User: The target is a RidA family protein from Actinomadura sp., and the binder is a nanobody.

Target sequence: MAAEIIRINPESLHETPGYHHITVAEAGRTAHLAGQCPLDRSGSLVGPGSIEAQVDQVVENALAALAAVEARPQDVVRSVIYVRSDDREDLSTAWSRLTASDLGPAFTSASTLLGVAQLGFPGQLVEVDLTAALPG

Starting nanobody: EVQLLESGGGLVQPGGSLRLSCAASGRTGSIIAMAWFRQAPGKERELVSEIFFMGDTNYADSVKGRFTISRDNSKNTLYLQMNSLKPEDTAVYYCNARVVEGADYVDYWGQGTLVTVSS

Computed backbone of the complex, before any changes:
């Protein structure tokens, strides 16, 4: 059964590019995913130098992590997106690619998009941190 | 929930220009992207250009440098400036808006406006 999740954009707050200002989940089990990185199964970086290619690998990894706990992207209540860049255009590229992907419903949750100076793996440009509400 | 109305199509000679407009109405605050698609006779509908909420744009290779997408947020209107038109640009042009409704992405479409490029 899907978790009961309420998405709220109060009229007093600004319009958004698809996320909700507030995501409310009933008390219950919560899955806290580690930040998903653009590494393949062997731990190798996929898509060096390409935000879009790295987003694609992060999407694949995040979907696999959600599936492991029987969660769907729609069950995500909180997302944080990190992009290694001081260029706002790179942040927009990452957001647009993420929202257009099969992981897209996750970004209708309460979401934060940040440019950062560095990420943990060599060559890493993108990282996505998700929290999902689980049934029961 | 969102209604889209295209205008600006017509007959134009090769090398000419047209400006398409798409007026959006209804619950437009949930629009996260708008786009122009086109469908030539006997072909599949194809993406021409898109513009996202945060302002970044994309163009099909066949139109880069000739077409410019823009959006006037104050009027909720999407534009496509088409320059250096070629016969292969002949198609019905459709406005598309991608909207978030709950956790779902929903596409809304206009009825289309015909562009004919012919000598």
């Amino acid at each position: 059964m899907a978790a009961e999740i309420i998405r709220i954009n109060p009229e007093s707050l600004h319009e958004t590019p698809g996320y909700h200002h507030i995501t409310v989940a009933e008390a219950g089990r919560t899955a806290h995913l580690a930040g998903q990185c653009p590494l393949d199964r062997s731990g190798s970086l996929v898509g060096p130098g390409s935000i879009e290619a790295q987003v694609d690998q992060v999407v694949e990894n995040a979907l696999a992590a959600l599936a492991a706990v029987e969660a769907r992207p729609q069950d995500v209540v909180r997302s944080v997106i990190y992009v290694r860049s001081d260029d706002r255009e790179d942040l927009s590229t990452a957001w647009s690619r993420l929202t257009a992907s099969d992981l897209g419903p996750a970004f209708t949750s309460a979401s934060t998009l940040l440019g950062v100076a560095q990420l943990g793996f060599p060559g890493q440009l993108v990282e996505v941190d998700l929290t999902a509400a689980l049934p029961g | 929930e969102v209604q889209l109305l295209e205008s600006g199509g017509g007959l134009v000679q090769p090398g000419g220009s047209l400006r398409l407009s798409c007026a959006a109405s209804g619950r437009t605050g949930s629009i996260i992207a708008m786009a122009w698609f086109r469908q030539a006779p006997g072909k599949e509908r194809e993406l021409v250009s898109e513009i996202f909420f945060m302002g970044d744009t994309n163009y099909a290779d066949s139109v880069k440098g000739r077409f410019t997408i823009s959006r006037d947020n104050s009027k909720n209107t999407l534009y496509l400036q088409m320059n250096s038109l070629k016969p292969e640009d002949t198609a019905v042009y459709y406005c598309n808006a991608r909207v978030v409704e709950g956790a779902d992405y929903v596409d809304y479409w206009g009825q289309g406006t015909l562009v004919t490029v012919s000598s």

How does this design sit?

Advisor: All structures and binding outcomes here are computed predictions, with no assay behind them. Numbering runs sequentially along each chain.

The nanobody's I32 in CDR1 and F53 in CDR2 rest on a target loop around P17. Also in CDR2, F52, M54 and D56 lie along the target helix bearing S92, W95 and S96. In CDR3, V100 touches target G18 and T108, A103 meets target Q74, and Y105 lies against target T99, G104, P105 and T108.

User: What does M54F/G102N/Y105E do?

Advisor: It is predicted to bind more weakly, and no reliable pose emerges. Binder Y105 supplies both ring packing and a hydrogen bond to the target's G104 backbone. A charged glutamate may replace that poorly, though any of the mutations could be responsible. The starting sequence remains the working design.

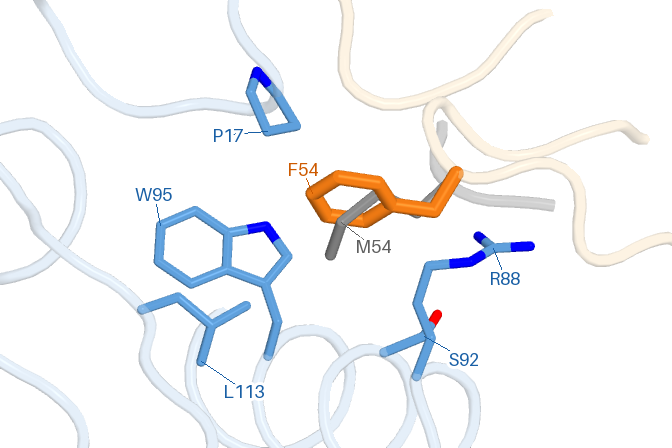
M54F near target R88, S92 and W95, with the old side chain gray, the new one orange and target residues blue. Here and below, any dashes link polar atoms that lie close in one sampled model; the text goes by what most predictions agree on, which may be fewer bonds.

User: And G29R/F53L/G102T?

Advisor: Predicted affinity is much lower. Both binder glycines only graze the target beforehand, while F53 rests on target T16 and P17. The variant has no dependable pose, so crowding at the glycines cannot be told apart from loss of the ring.

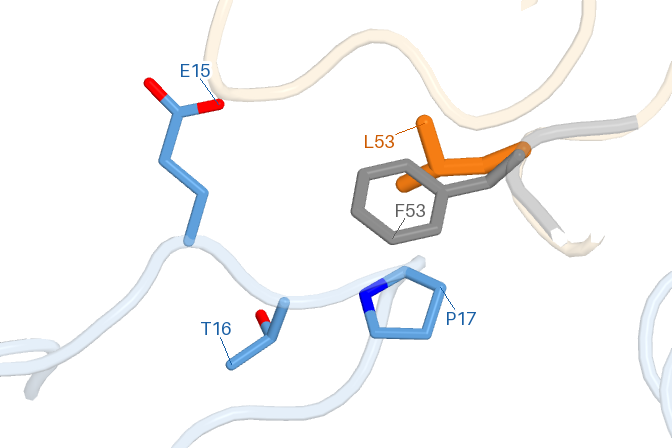
F53L beside target E15, T16 and P17.

User: What about A103N alone?

Advisor: It is a far poorer predicted binder, with no convincing placement. The binder's alanine sits against target Q74, and the larger, polar asparagine may not fit there.

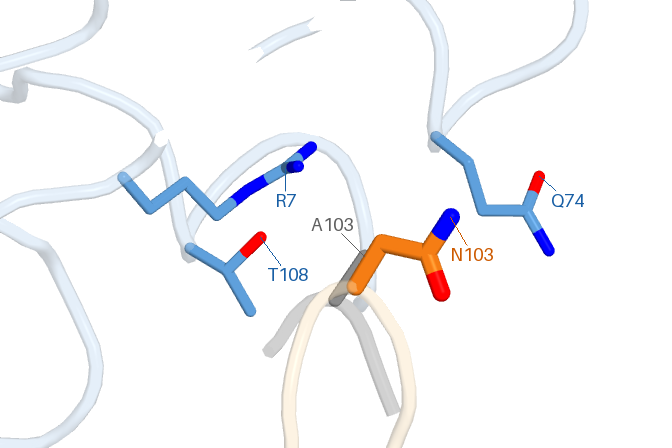
A103N with target R7, Q74 and T108.

User: How does I32L/V100I/Y105K fare?

Advisor: Predicted binding is weaker, and the pose is uncertain. The mutations reshape the binder's contact with target P17, add bulk beside target G18 and T108, and replace the tyrosine ring with a flexible, charged chain. Their effects cannot be separated.

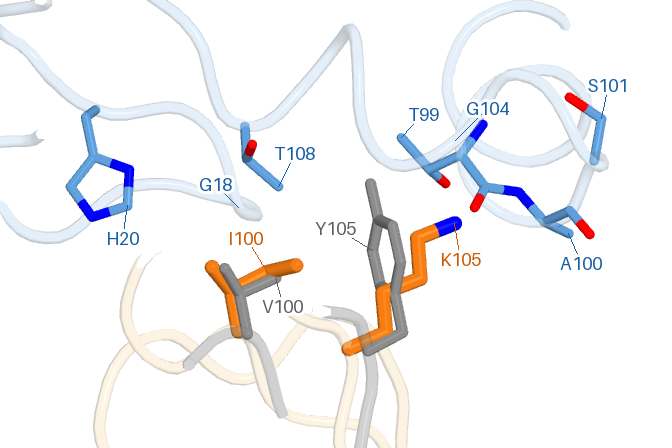
Y105K and V100I, laid onto the earlier design's pose, near target G18, T99, G104 and T108.

User: What happens with D56S?

Advisor: This variant is predicted to bind more weakly. Binder D56 lies against target S92, and the shorter serine may not preserve that contact in these surroundings, though there is no trustworthy pose to check.

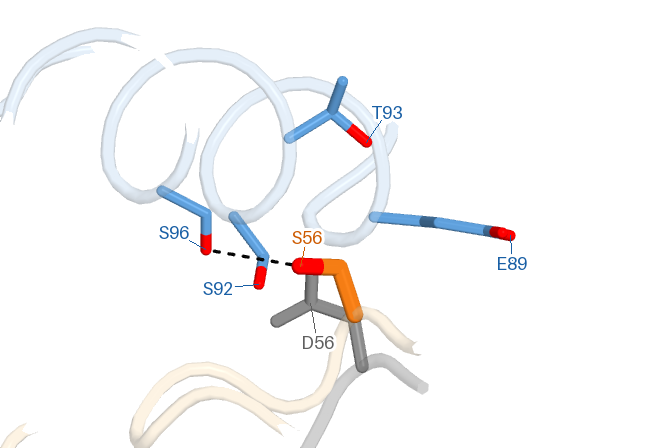
D56S beside target E89, S92 and S96.

User: And I32R/F52L/F53L?

Advisor: Predicted affinity is about the same, so the working design stays. The pose shifts: binder R32 forms a salt bridge with target E15 and a hydrogen bond to the T16 backbone, and binder D56 pairs with target R88. Meanwhile L52 only brushes the helix, L53 keeps target P17 but loses T16, and binder M54 loses its contacts. Gains and losses appear to cancel.

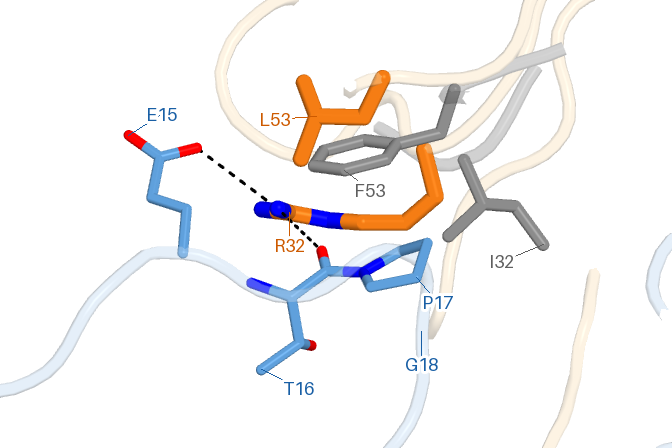
I32R and F53L along target E15, T16, P17 and G18.

User: What does G29H/F53Y/Y105F give?

Advisor: It gives a poorer predicted binder, without a reliable pose. Phenylalanine at binder position 105 lacks the hydroxyl that can bond to the target's G104 backbone. That may matter, as may the added hydroxyl at 53 or the bulk at 29.

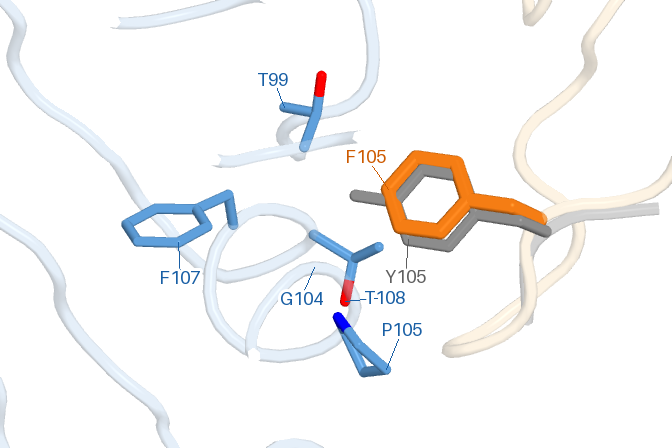
Y105F among target T99, G104, P105 and T108.

User: How about F52V/F53M/G102S?

Advisor: Predicted binding is weaker. The binder gives up the rings that rest on target S96 and on T16 and P17, but the variant's placement is too uncertain to establish a cause.

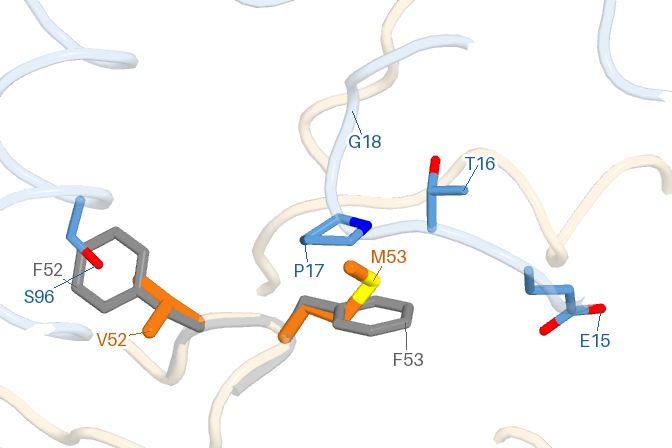
F53M and F52V, laid onto the earlier design's pose, near target T16, P17 and S96.

User: What comes of F52N/M54F/Y105W?

Advisor: It is predicted to bind more tightly and becomes the working design. Binder N52 hydrogen-bonds to target S92, replacing a ring's contact with S96. F54 gives up methionine's backbone bond to target R88 but keeps S92 and W95 and adds P17. W105 retains the bond to the target's G104 backbone while spreading onto G18 and F107. Binder D56 also gains a salt bridge to target R88, although it sits near the like-charged E89.

Tryptophan plausibly suits this patch by combining a broad ring with a hydrogen-bond donor, but the credit belongs to the set.

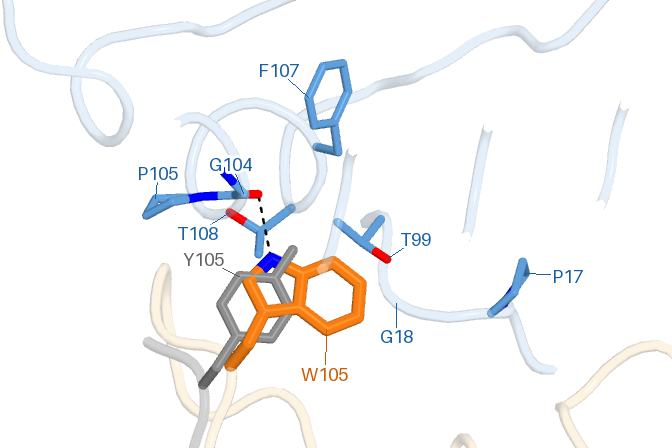
Y105W against target G18, T99, G104, F107 and T108.

User: What does G29N/I32N/D56S do from there?

Advisor: Predicted affinity is higher, and this step carries forward. Binder N29 rests on target E15 and makes a backbone bond with T16. N32 exchanges contact with target P17 for a hydrogen bond to W95. S56 loses the salt bridge to target R88, but bonds to E89 and still to S92, probably relieving repulsion between two acids. Binder N52 also reaches target S96, while W105 leaves target F107.

D56S alone weakens predicted binding in the starting design, so either its value depends on its neighbours or the other mutations outweigh it.

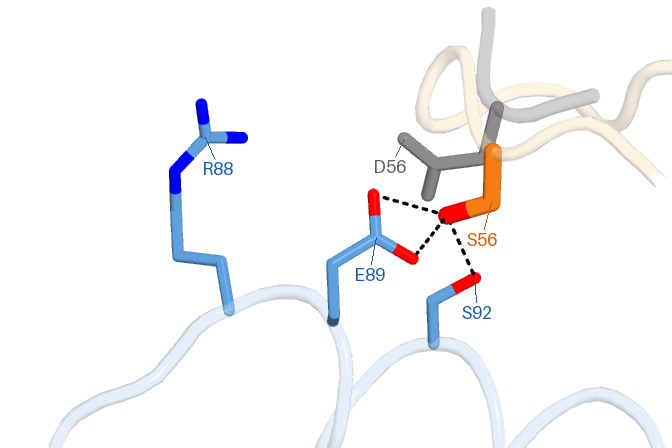
D56S with target R88, E89 and S92.

User: And N29Y/N52H/R98Y?

Advisor: The result is a poorer predicted binder. Binder Y29 keeps the old contacts and adds target N9, Y98 bonds to the target's T99 backbone as arginine does, and N32 gains a bond to T99. However, H52 bonds to target S96 without S92, and binder S56 loses target E89. The weakened network along the helix may be the cost.

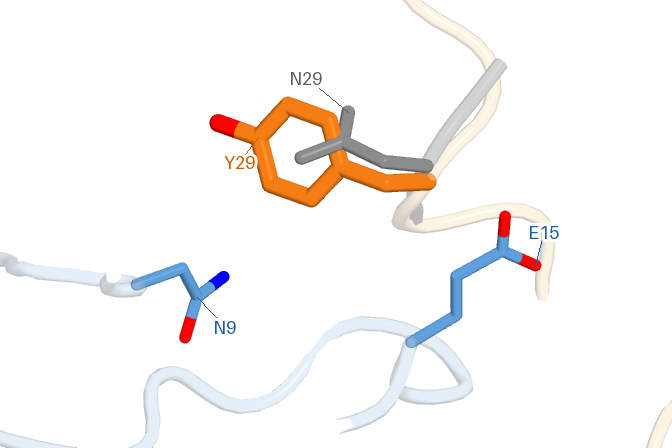
N29Y near target N9 and E15.

User: What about F53A/F54Y/V100Y?

Advisor: Predicted binding is much weaker, with no credible pose. Alanine removes the binder ring covering target E15, T16 and P17, Y54 adds a hydroxyl near target W95, and Y100 brings bulk to target G18 and T108. Any of these could disturb the fit.

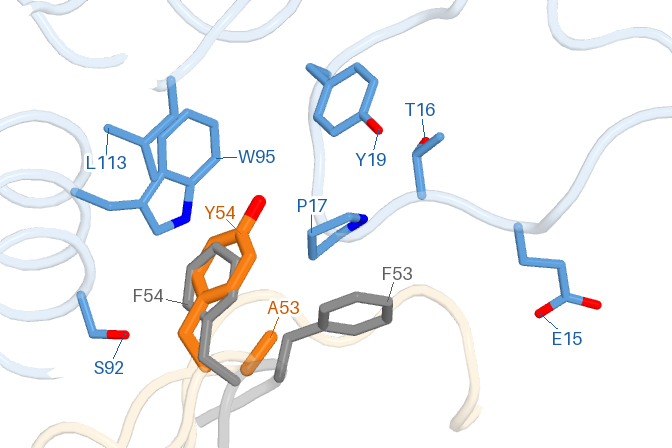
F54Y and F53A near target T16, P17, S92 and W95.

User: How does T28K/I31T/N32L turn out?

Advisor: It is predicted to bind more weakly. Binder positions 28 and 31 stay peripheral, but leucine at 32 cannot make asparagine's hydrogen bond to target W95 and hardly reaches the surface. Binder N29 also loses target E15, and R98 loses T99. New contacts from binder S30 to the target loop apparently do not compensate.

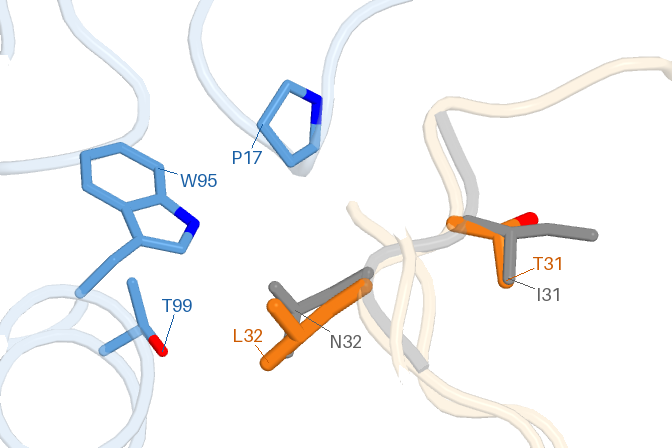
N32L and I31T with target P17, W95 and T99.

User: What does S30G do alone?

Advisor: Predicted binding is stronger, making this the working design. The binder's serine only skims the target loop, whereas glycine forms a backbone-to-backbone hydrogen bond with target T16. Binder N29 now bonds to the T16 backbone through its side chain, N32 adds target T99, and V100 reaches target H20. Glycine's small size and flexibility probably let CDR1 settle closer.

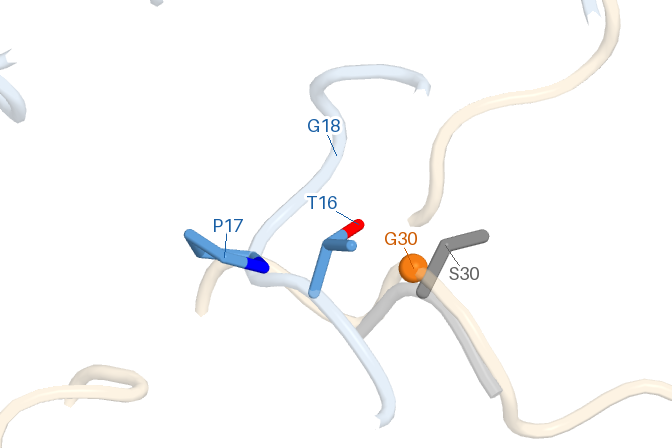
S30G beside target T16, P17 and G18.

User: And N32D/F53I/A103T?

Advisor: Predicted affinity is far lower. Binder D32 keeps target W95 but loses T99, I53 covers only target P17, and T103 touches target R7 as well as Q74. Binder N29, N52 and V100 also lose contacts, although R98 and W105 gain some. The thinner hold on the loop may matter, and the result is consistent with position 103 needing to stay small.

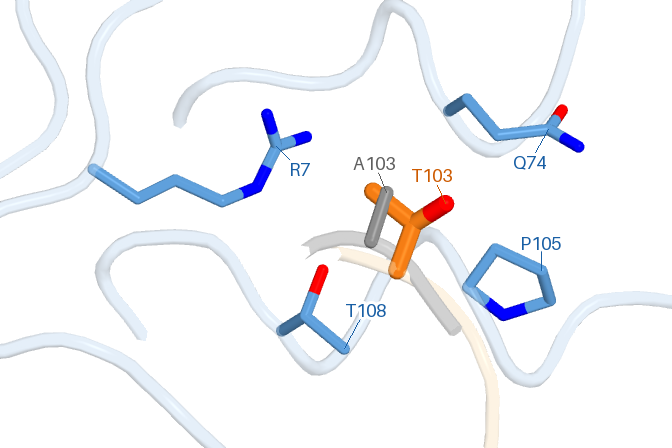
A103T with target R7, Q74 and T108.

User: What happens with I31N/G102D/W105T?

Advisor: This is a much poorer predicted binder. Binder N31 gains a backbone bond with target T16, and D102 and R27 form salt bridges with target R7 and E15, respectively. But T105 makes no lasting contact where tryptophan spans a broad patch, and binder N32 loses its bonds to target W95 and T99. The new charge pairs seem unable to replace those interactions.

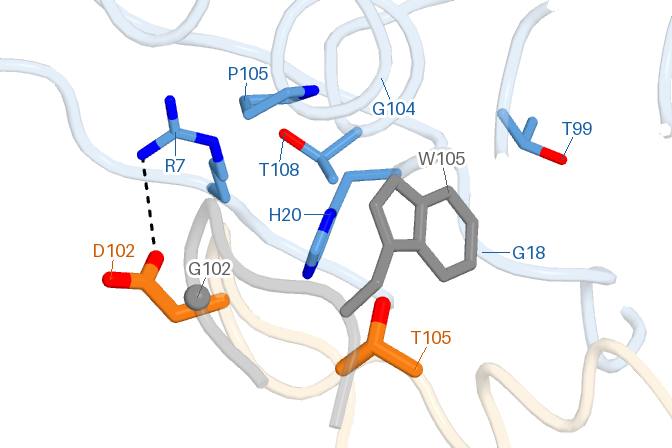
W105T and G102D near target R7, G18, T99, G104 and T108.

User: How about G30Y/F53D/V100I?

Advisor: It is predicted to bind far more weakly, and its pose is unresolved. Tyrosine may obstruct the binder's close approach to target T16, and aspartate replaces a ring with a negative charge near target E15. The share due to the larger I100 is unclear.

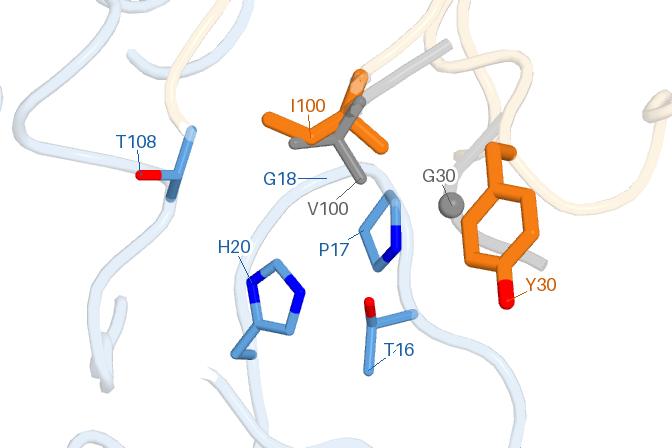
V100I and G30Y near target T16, P17, G18, H20 and T108.

User: And G30D/F54Y/S56R?

Advisor: Predicted binding is much weaker, again without a reliable pose. The binder loses its glycine beside target T16, adds a hydroxyl to the ring lying on target W95 and L113, and places a long arginine where serine bonds to target E89 and S92. Crowding is plausible, but no mutation is isolated.

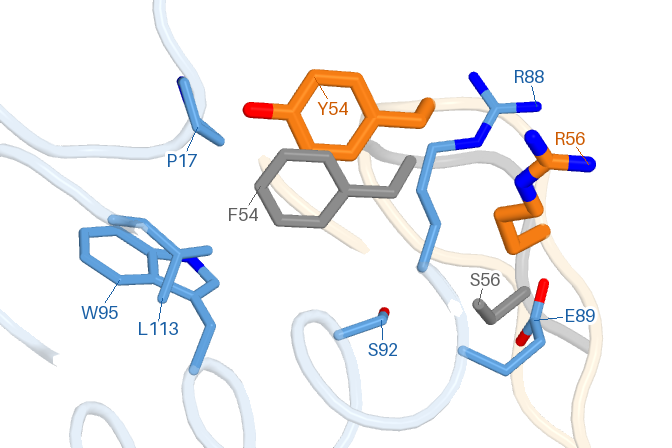
S56R and F54Y with target R88, E89, S92, W95 and L113.

User: Which design is best overall?

Advisor: The working design carrying G29N/S30G/I32N/F52N/M54F/D56S/Y105W is predicted to bind far more tightly than the start, with a confidently modelled interface.

Final nanobody: EVQLLESGGGLVQPGGSLRLSCAASGRTNGINAMAWFRQAPGKERELVSEINFFGSTNYADSVKGRFTISRDNSKNTLYLQMNSLKPEDTAVYYCNARVVEGADWVDYWGQGTLVTVSS

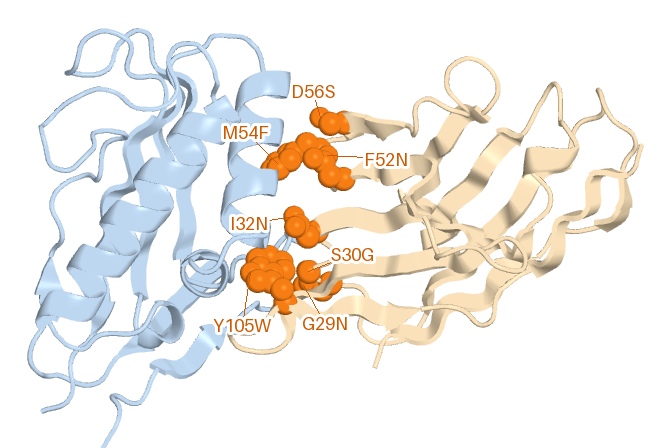
The whole final complex, with the target pale blue, the binder pale orange and side chains that differ from the start as orange spheres.

User: What does this target want from a binder?

Advisor: At the target loop from E15 to P17, the predictions favor a close backbone approach, with binder N29 and G30 bonding to T16 and F53 lying across the loop. Along the target helix, they favor small, neutral hydrogen-bonding side chains: binder N32 for W95 and T99, N52 for S92 and S96, and S56 for E89 and S92. Beside them, binder F54 provides a nonpolar ring against target W95 and L113.

In CDR3, they favor a broad aromatic donor at 105, with tryptophan covering target G18, T99 and T108 and bonding to the G104 backbone. Compact V100 and A103 complete the fit.

The predictions argue against enlarging binder positions 30, 100 or 103, removing the ring at 53 or 105, and relying on new salt bridges to replace packing. Only the preferences for glycine at 30 and alanine at 103 are supported by single mutations; the rest are inferred from combinations.